# Nanobody design against an Anaeromyxobacter hemerythrin domain-containing protein

Target, the hemerythrin domain-containing protein: MQTHTGTRSLAEEAVAVLLECHGRLRSFIELADRLAVAGAMGAEEVARAAAGIRQYFAEALPLHAQDEEESVLPRLAGRDRQVDAALVTMHRDHAGHALAVSHVLAVCSELVASPGRREELAPALIAAVATLREHFSHHLVLEEEVIFPALRTLLGDGARADIARELRARRDHSSR

Starting nanobody (both chains are numbered sequentially): EVQLVESGGGLVQAGGSLRLSCVASGIITDETYLAWYRQPPGNERDWVATIDLDRLTYADSVKGRFTVSRDNAKNTLYLQMNSLEPEDTATYYCWDFEERIWGQGTLVTVSS

This is the structural model for those sequences.
């Protein structure tokens, strides 16, 4: 007989969700890289991969940036000088994301429409992936090593639960 | 060295309005990330509102009642507080995110 399931409180959920978002970001950068350099791929496979990459960078990544800018940053700010310095860097990095992802979005939109052009467009996709890696290489590590641990050490359970609720609410609007 | 000075606090009846000002000794631009926080008596400092470029963000507890704005020519950040409630009683602080400095605060007391 099951007595009960272990529960992950909303306070515990906030960090887990943010880390899961980083895992997905890395996975989609790798998918874009594989799409650029793979050997023969069927047209349907190319179009499906390109559509997935486009959807992630157009829809999911902005929600994750919003989590950090609107839920995490204001609650952590002003509590610790080293964390504040990391928050400043995070904020500046986010300002550059839109330009960095514009290239992969453009190439993937063409590949959805014309998947037979993969070999022709591969150099553009390789360059777009290099741009993504350059912009995200230190950004994710800074957040994972400094900012996300600070959620556990500087905030109480109530503040973390509020963050988790806000993260859920953002995804409820964009679910489907 | 940048300094922030809040003013405009005071005693106000519930349902009333008050406008807080935060004057910076340095130059404020649209790119200056500025925020209001408040500390209720005996409690931790809570975030209230942020202004950064064209983005205005509010804590749920003040949405629709408070408006943040700035006048760059006067190096001043404002908080317009309407429909005040006793729960809004706090010392209000201005925060410059990139300089990582606080003002000294201005006390707002809302009586029933």
């Amino acid at each position: 007989m099951q007595t009960h399931t272990g529960t992950r409180s909303l306070a515990e959920e906030a960090v887990a969700v943010l880390l899961e978002c980083h895992g997905r970001l890395r996975s989609f950068i790798e998918l874009a890289d594989r799409l650029a350099v793979a050997g023969a791929m069927g047209a349907e496979e190319v179009a499906r991969a390109a559509a997935g990459i486009r959807q992630y960078f157009a829809e999911a990544l902005p929600l994750h940036a919003q989590d950090e800018e609107e839920s995490v940053l204001p609650r952590l700010a002003g509590r610790d000088r080293q964390v504040d310095a990391a928050l400043v860097t995070m904020h500046r990095d986010h300002a550059g994301h839109a330009l960095a992802v514009s290239h992969v979005l453009a190439v993937c939109s063409e590949l959805v429409a014309s998947p037979g052009r993969r070999e022709e467009l591969a150099p553009a996709l390789i360059a777009a992936v290099a741009t993504l890696r350059e912009h995200f290489s230190h950004h994710l590590v800074l957040e994972e090593e400094v900012i996300f641990p600070a959620l556990r050490t500087l905030l109480g359970d109530g503040a973390r639960a509020d963050i988790a609720r806000e993260l859920r609410a953002r995804r409820d609007h964009s679910s489907r | 060295e940048v300094q922030l000075v809040e003013s405009g606090g005071g005693l106000v009846q519930a349902g009333g309005s008050l406008r807080l000002s935060c004057v910076a000794s340095g130059i404020i631009t649209d790119e200056t990330y500025l925020a209001w926080y408040r500390q209720p008596p005996g409690n931790e400092r809570d975030w209230v509102a942020t202004i950064d470029l064209d983005r205005l963000t509010y804590a749920d507890s003040v949405k629709g009642r408070f408006t943040v704005s700035r006048d760059n020519a006067k190096n001043t950040l404002y908080l317009q507080m309407n429909s005040l409630e006793p729960e809004d009683t706090a010392t209000y602080y201005c925060w410059d995110f990139e300089e990582r400095i606080w003002g000294q605060g201005t006390l707002v007391t809302v009586s029933s």

All structures and binding outcomes here were predicted by computation, and none was measured.

## Candidate 1

Tyr33→Thr/Phe97→Val made the modelled interaction much weaker than that of the parent, here the starting nanobody. Binder Tyr33, in CDR1, had rested against target Leu73 and His91, while Phe97, in CDR3, covered those residues plus target Leu87 and Val88. The candidate could not be placed reliably on the target. Smaller side chains probably left this largely hydrophobic patch uncovered, though their separate effects were unknown.

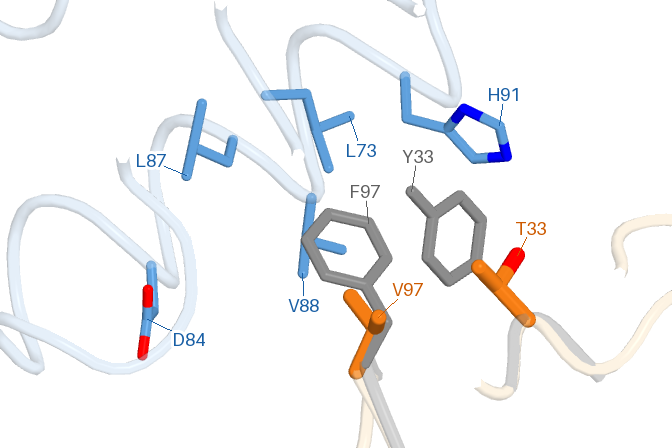
Phe97→Val and Tyr33→Thr, overlaid on the parent's pose near target Leu73, Leu87, Val88 and His91, with old side chains gray, new ones orange and target residues blue. Only one of the repeated predictions is pictured each time, with dashes for its possible hydrogen bonds; the description keeps to bonds found in a majority of the models.

## Candidate 2

With Thr57→Ser in CDR2, the nanobody was expected to be a weaker binder. Threonine had leaned against target Glu70, which serine only grazed. Both carry a hydroxyl, so the missing methyl group was the likely cause.

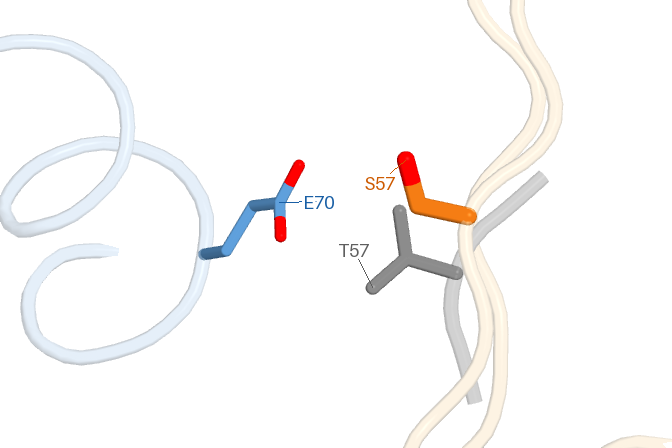
Thr57→Ser beside target Glu70.

## Candidate 3

Glu31→Asp/Asp52→His/Thr57→Ile strengthened the modelled interaction, and this candidate became the parent. Binder position 31, in CDR1, made no lasting contact before or after, and position 52, in CDR2, still only brushed target His91. Ile57 kept the contact with target Glu70, perhaps offering more nonpolar surface to that glutamate's carbon chain. Removing Asp52's charge may also have suited this acidic region, but no replacement could be credited alone.

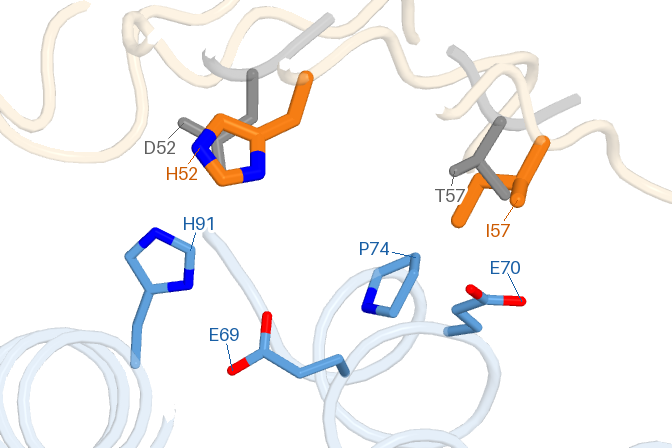
Thr57→Ile and Asp52→His with target Glu69, Glu70, Pro74 and His91.

## Candidate 4

Tyr33→Phe left the modelled interaction much weaker. The binder's tyrosine had lain against target Leu73, and phenylalanine reached both Leu73 and His91, so the contacts did not explain the loss. The hydroxyl apparently mattered, although it had shown no hydrogen bond to the target.

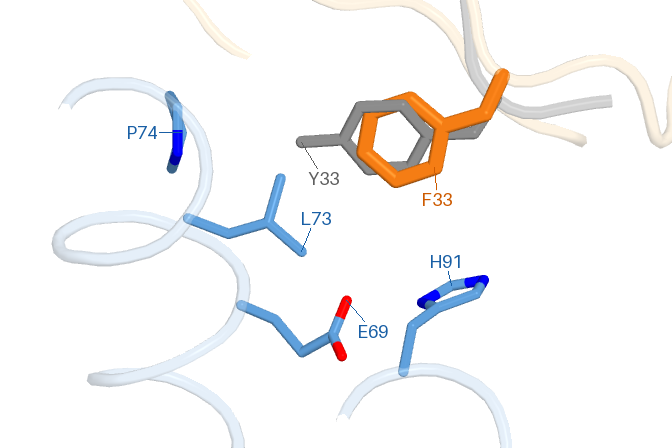
Tyr33→Phe among target Glu69, Leu73, Pro74 and His91.

## Candidate 5

The combination Tyr33→Thr/Ile57→Asn/Phe97→Leu was expected to be a far weaker binder. In the parent, these positions had met target Leu73, Glu70 and the patch around Val88, respectively. No dependable binding arrangement emerged for the candidate. Losing Tyr33 might have been enough, given candidate 4, so little could be concluded about Asn57 or Leu97.

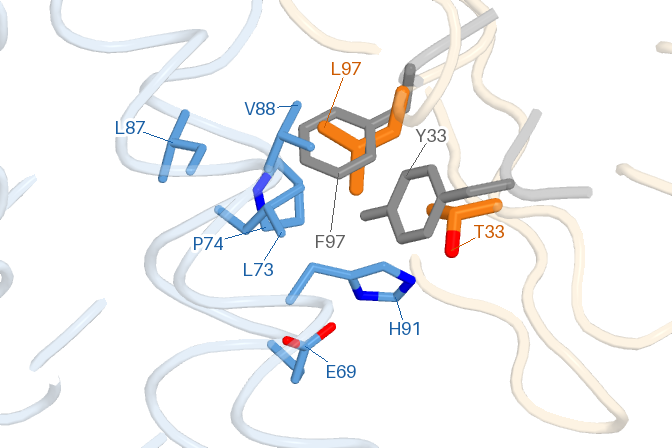
Phe97→Leu and Tyr33→Thr near target Leu73, Leu87, Val88 and His91.

## Candidate 6

After Arg100→Asn in CDR3, the modelled interaction was essentially unchanged, and the parent was kept. Arginine had stretched across target Asp84, Ala85 and Val88, whereas asparagine just reached Asp84. Binder Trp95 also lost contact with target Gly78, but binder Glu98 gained contact and a hydrogen bond with target His91, possibly offsetting these losses.

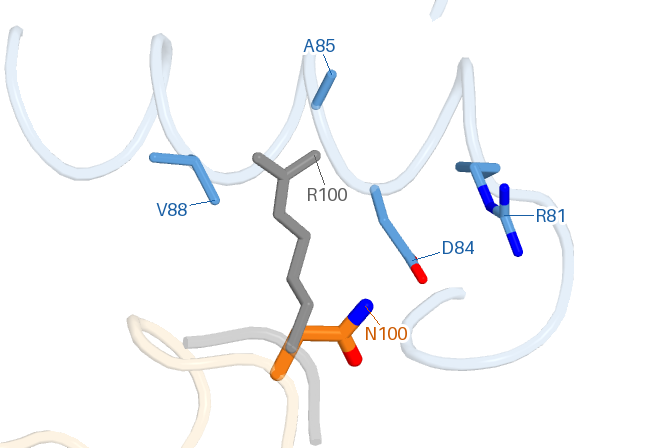
Arg100→Asn facing target Arg81, Asp84, Ala85 and Val88.

## Candidate 7

Glu98→Tyr, also in CDR3, made the modelled interaction stronger and was carried forward. Glutamate had only skimmed target Val88 and His91. Tyrosine settled against His91 and hydrogen-bonded to it, a plausible benefit of a ring bearing a polar group. Elsewhere, binder Arg45 gained a backbone hydrogen bond with target Arg79, and binder Arg55 formed a salt bridge with target Glu69.

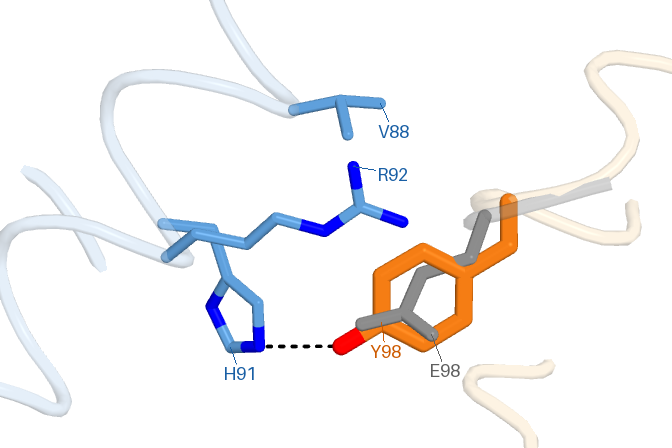
Tyr replacing Glu98 next to target Val88, His91 and Arg92.

## Candidate 8

Tyr33→Lys/Arg100→Tyr sharply weakened the modelled interaction. Binder Lys33 stayed against target Leu73 and made a salt bridge and a backbone hydrogen bond with target Glu69, but gave up His91. Binder Tyr100 kept contact with target Asp84 and Ala85, hydrogen-bonded to their backbones and reached Val88. Meanwhile, the parent's Arg45 and Arg55 bonds disappeared, as did the contact of binder Trp102 with target Gly78. The new polar bonds apparently could not repay these losses, and the removal of Tyr33 was again a suspect.

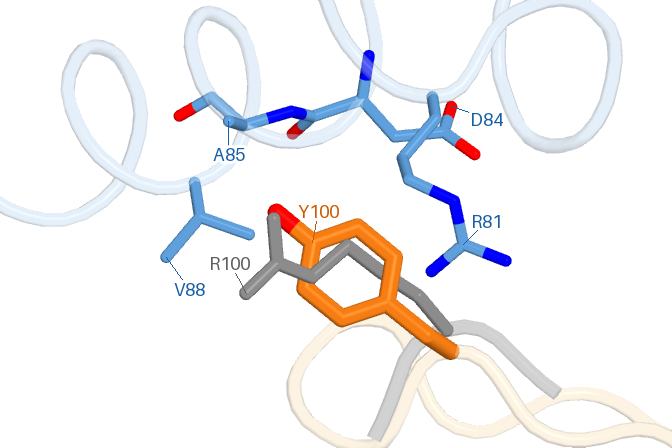
Arg100→Tyr alongside target Arg81, Asp84, Ala85 and Val88.

## Candidate 9

A much weaker binder was expected from Thr50→Trp/His52→Trp/Phe97→Val. The parent's CDR2 residues Thr50 and His52 had made only glancing contact with target Pro74 and His91, respectively, and Phe97 had covered the hydrophobic patch. The candidate's placement was too uncertain to assign contacts. The tryptophans may have crowded the interface, or valine may have been too short.

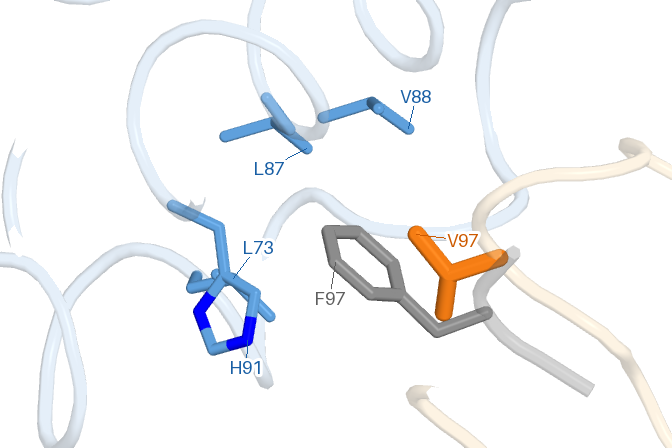
Phe97→Val opposite target Leu73, Leu87, Val88 and His91.

## Candidate 10

The modelled interaction became much weaker with Trp95→Asn. This CDR3 tryptophan had lain over target loop residues Ala77 and Gly78, while asparagine held no stable contact. Binder Arg100 and Trp102 also lost their respective contacts with target Asp84 and Gly78. Alanine and glycine leave the backbone accessible, which probably suited a broad, flat ring that also supported neighboring binder residues.

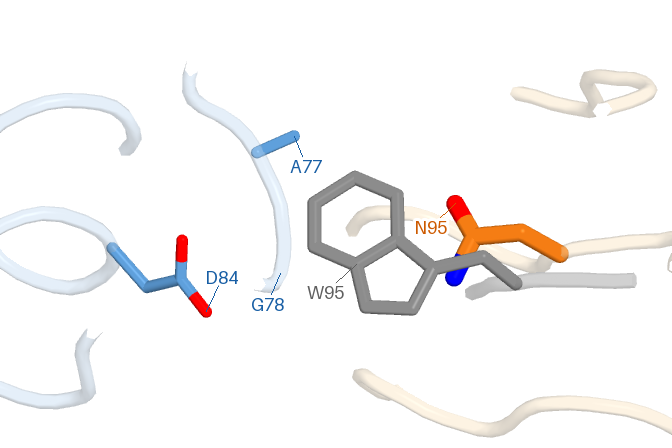
Trp95→Asn near target Ala77, Gly78 and Asp84.

## Candidate 11

Arg55→Gly/Trp95→Tyr/Tyr98→Met weakened the modelled interaction. Glycine at CDR2 position 55 removed the salt bridge to target Glu69. Binder Tyr95 exchanged contact with target Ala77 and Gly78 for a hydrogen bond to Asp84, and binder Met98 lay against target Val88 and Arg92 instead of His91. Any of these changes could have contributed.

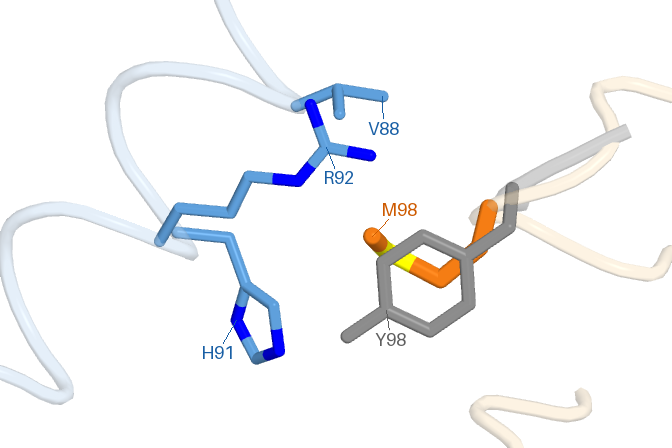
Tyr98→Met with target Val88, His91 and Arg92.

## Candidate 12

Tyr33→Asp produced a large drop in the strength of the modelled interaction. The aspartate hydrogen-bonded to target His91 but lost the ring's close fit against Leu73 and His91, and binder Arg55 no longer paired with target Glu69. A short, negative side chain was probably ill suited to a site flanked by leucine and glutamate.

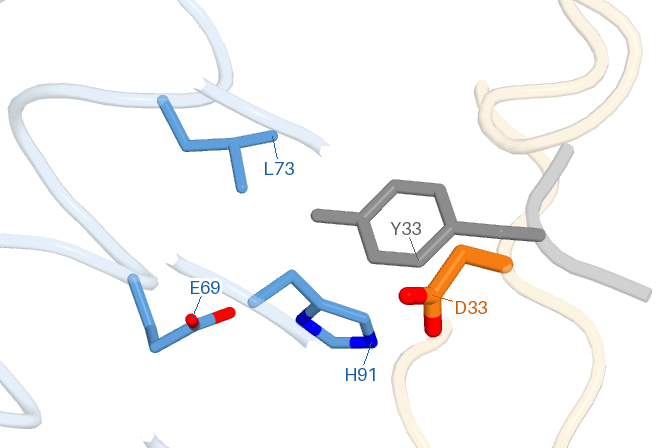
Tyr33→Asp near target Glu69, Leu73 and His91.

## Candidate 13

Phe97→Leu/Tyr98→Ser was expected to be a stronger binder and became the parent. Binder Leu97 retained target Leu73, Val88 and His91 but not Leu87. Binder Ser98 gave up the tyrosine's hold on His91 and only brushed Val88. The Arg45 hydrogen bond was lost, and binder Arg55 now paired with target Glu70 rather than Glu69.

New close contacts joined binder framework residue Tyr37 to target Pro74, binder His52 to target His91, and binder Trp95 to target Asp84. The smaller pair may have let the surrounding residues sit closer, although neither replacement was tested alone.

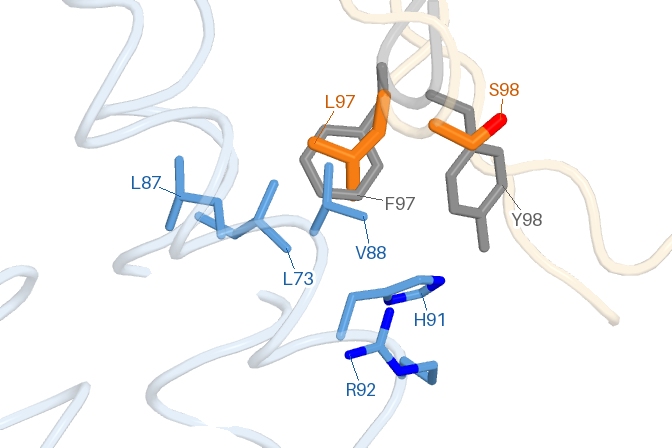
Phe97→Leu and Tyr98→Ser facing target Leu73, Leu87, Val88, His91 and Arg92.

## Candidate 14

With His52→Gln, the modelled interaction got weaker. The binder's histidine had sat against target His91, and glutamine made a hydrogen bond to it instead. Binder Arg55 also switched from target Glu70 back to Glu69. In this parent, contact between the rings seemed more useful than the new bond.

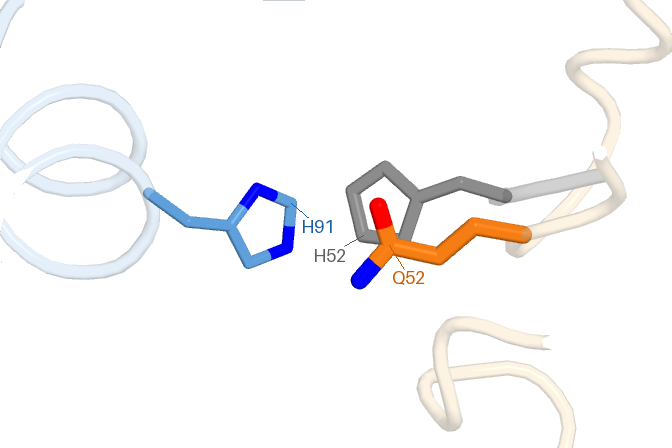
His52→Gln beside target His91.

## Candidate 15

Arg55→Lys/Trp95→Ser was expected to bind much more weakly. Binder Lys55 preserved the salt bridge to target Glu70 and lay against it, but Ser95 kept none of the tryptophan's contacts with target Ala77, Gly78 and Asp84. Binder His52 and Leu97 both lost target His91, and Leu97 also lost Val88, although binder Tyr33 gained a hydrogen bond to the backbone of target Glu69. Candidate 10 suggested that removing the tryptophan was the main cause.

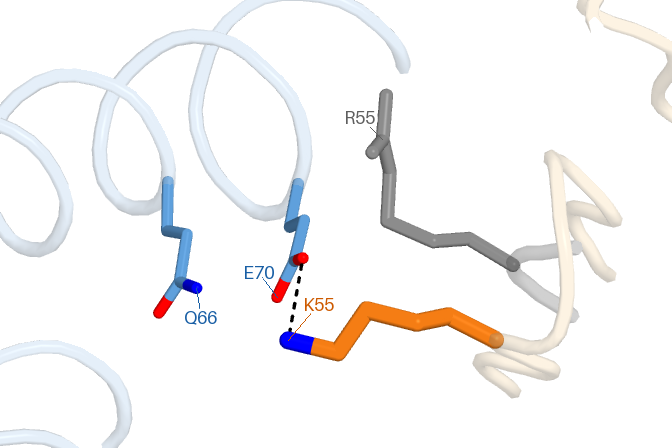
Arg55→Lys near target Gln66 and Glu70.

## Candidate 16

Tyr33→Asn/Leu97→Phe/Arg100→His greatly weakened the modelled interaction. Binder Asn33 left target Leu73 and His91 and hydrogen-bonded to Glu69, including its backbone. Binder Phe97 added contacts with target Ala77 and Leu87, while His100 kept only Val88. Binder His52 moved from target His91 to Glu69 and Glu70, and binder Arg55 met target Gln66. Earlier parents had accommodated Phe97, and position 100 had tolerated asparagine, so the loss of Tyr33 was the likeliest explanation.

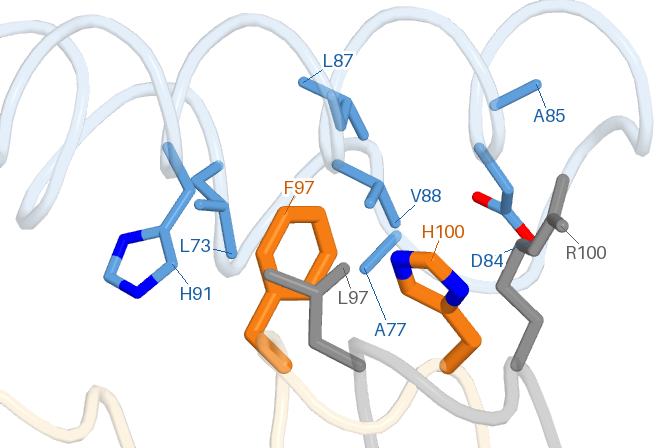
Leu97→Phe and Arg100→His with target Leu73, Ala77, Asp84, Ala85, Leu87, Val88 and His91.

## The final design

Candidate 13 was the best overall, carrying Glu31→Asp/Asp52→His/Thr57→Ile/Phe97→Leu/Glu98→Ser relative to the start. Its interface was modelled with confidence, and it was expected to be a far stronger binder than the starting nanobody.

Final sequence: EVQLVESGGGLVQAGGSLRLSCVASGIITDDTYLAWYRQPPGNERDWVATIHLDRLIYADSVKGRFTVSRDNAKNTLYLQMNSLEPEDTATYYCWDLSERIWGQGTLVTVSS

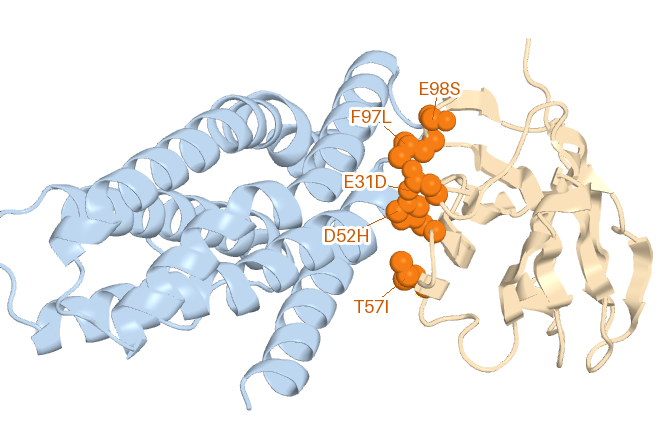
The final complex, with the target pale blue, the binder pale orange and side chains that differ from the start shown as orange spheres.

## What this target wants from a binder

The predictions favored keeping binder Tyr33 against target Leu73 and His91, and binder Trp95 over target Ala77 and Gly78. Every candidate that replaced either fared worse, even with phenylalanine at 33. They also favored leucine or phenylalanine at binder position 97, facing target Leu73, Val88 and His91. Valine there appeared only in unsuccessful combinations.

Around this core, the preferred binder had His52 against target His91, with Ile57 and positively charged Arg55 at target Glu70. Its framework residues Tyr37 and Trp47 covered target Pro74, and Trp102 met Gly78, though none was varied. Binder positions 98 and 100 looked more adaptable: tyrosine improved on glutamate at 98 beside Phe97, serine served beside Leu97, and asparagine matched arginine at 100.

The predictions argued against shrinking position 57 to serine, and against trading the rings at 33, 52 or 95 for non-aromatic polar side chains, even when these made new hydrogen bonds or salt bridges.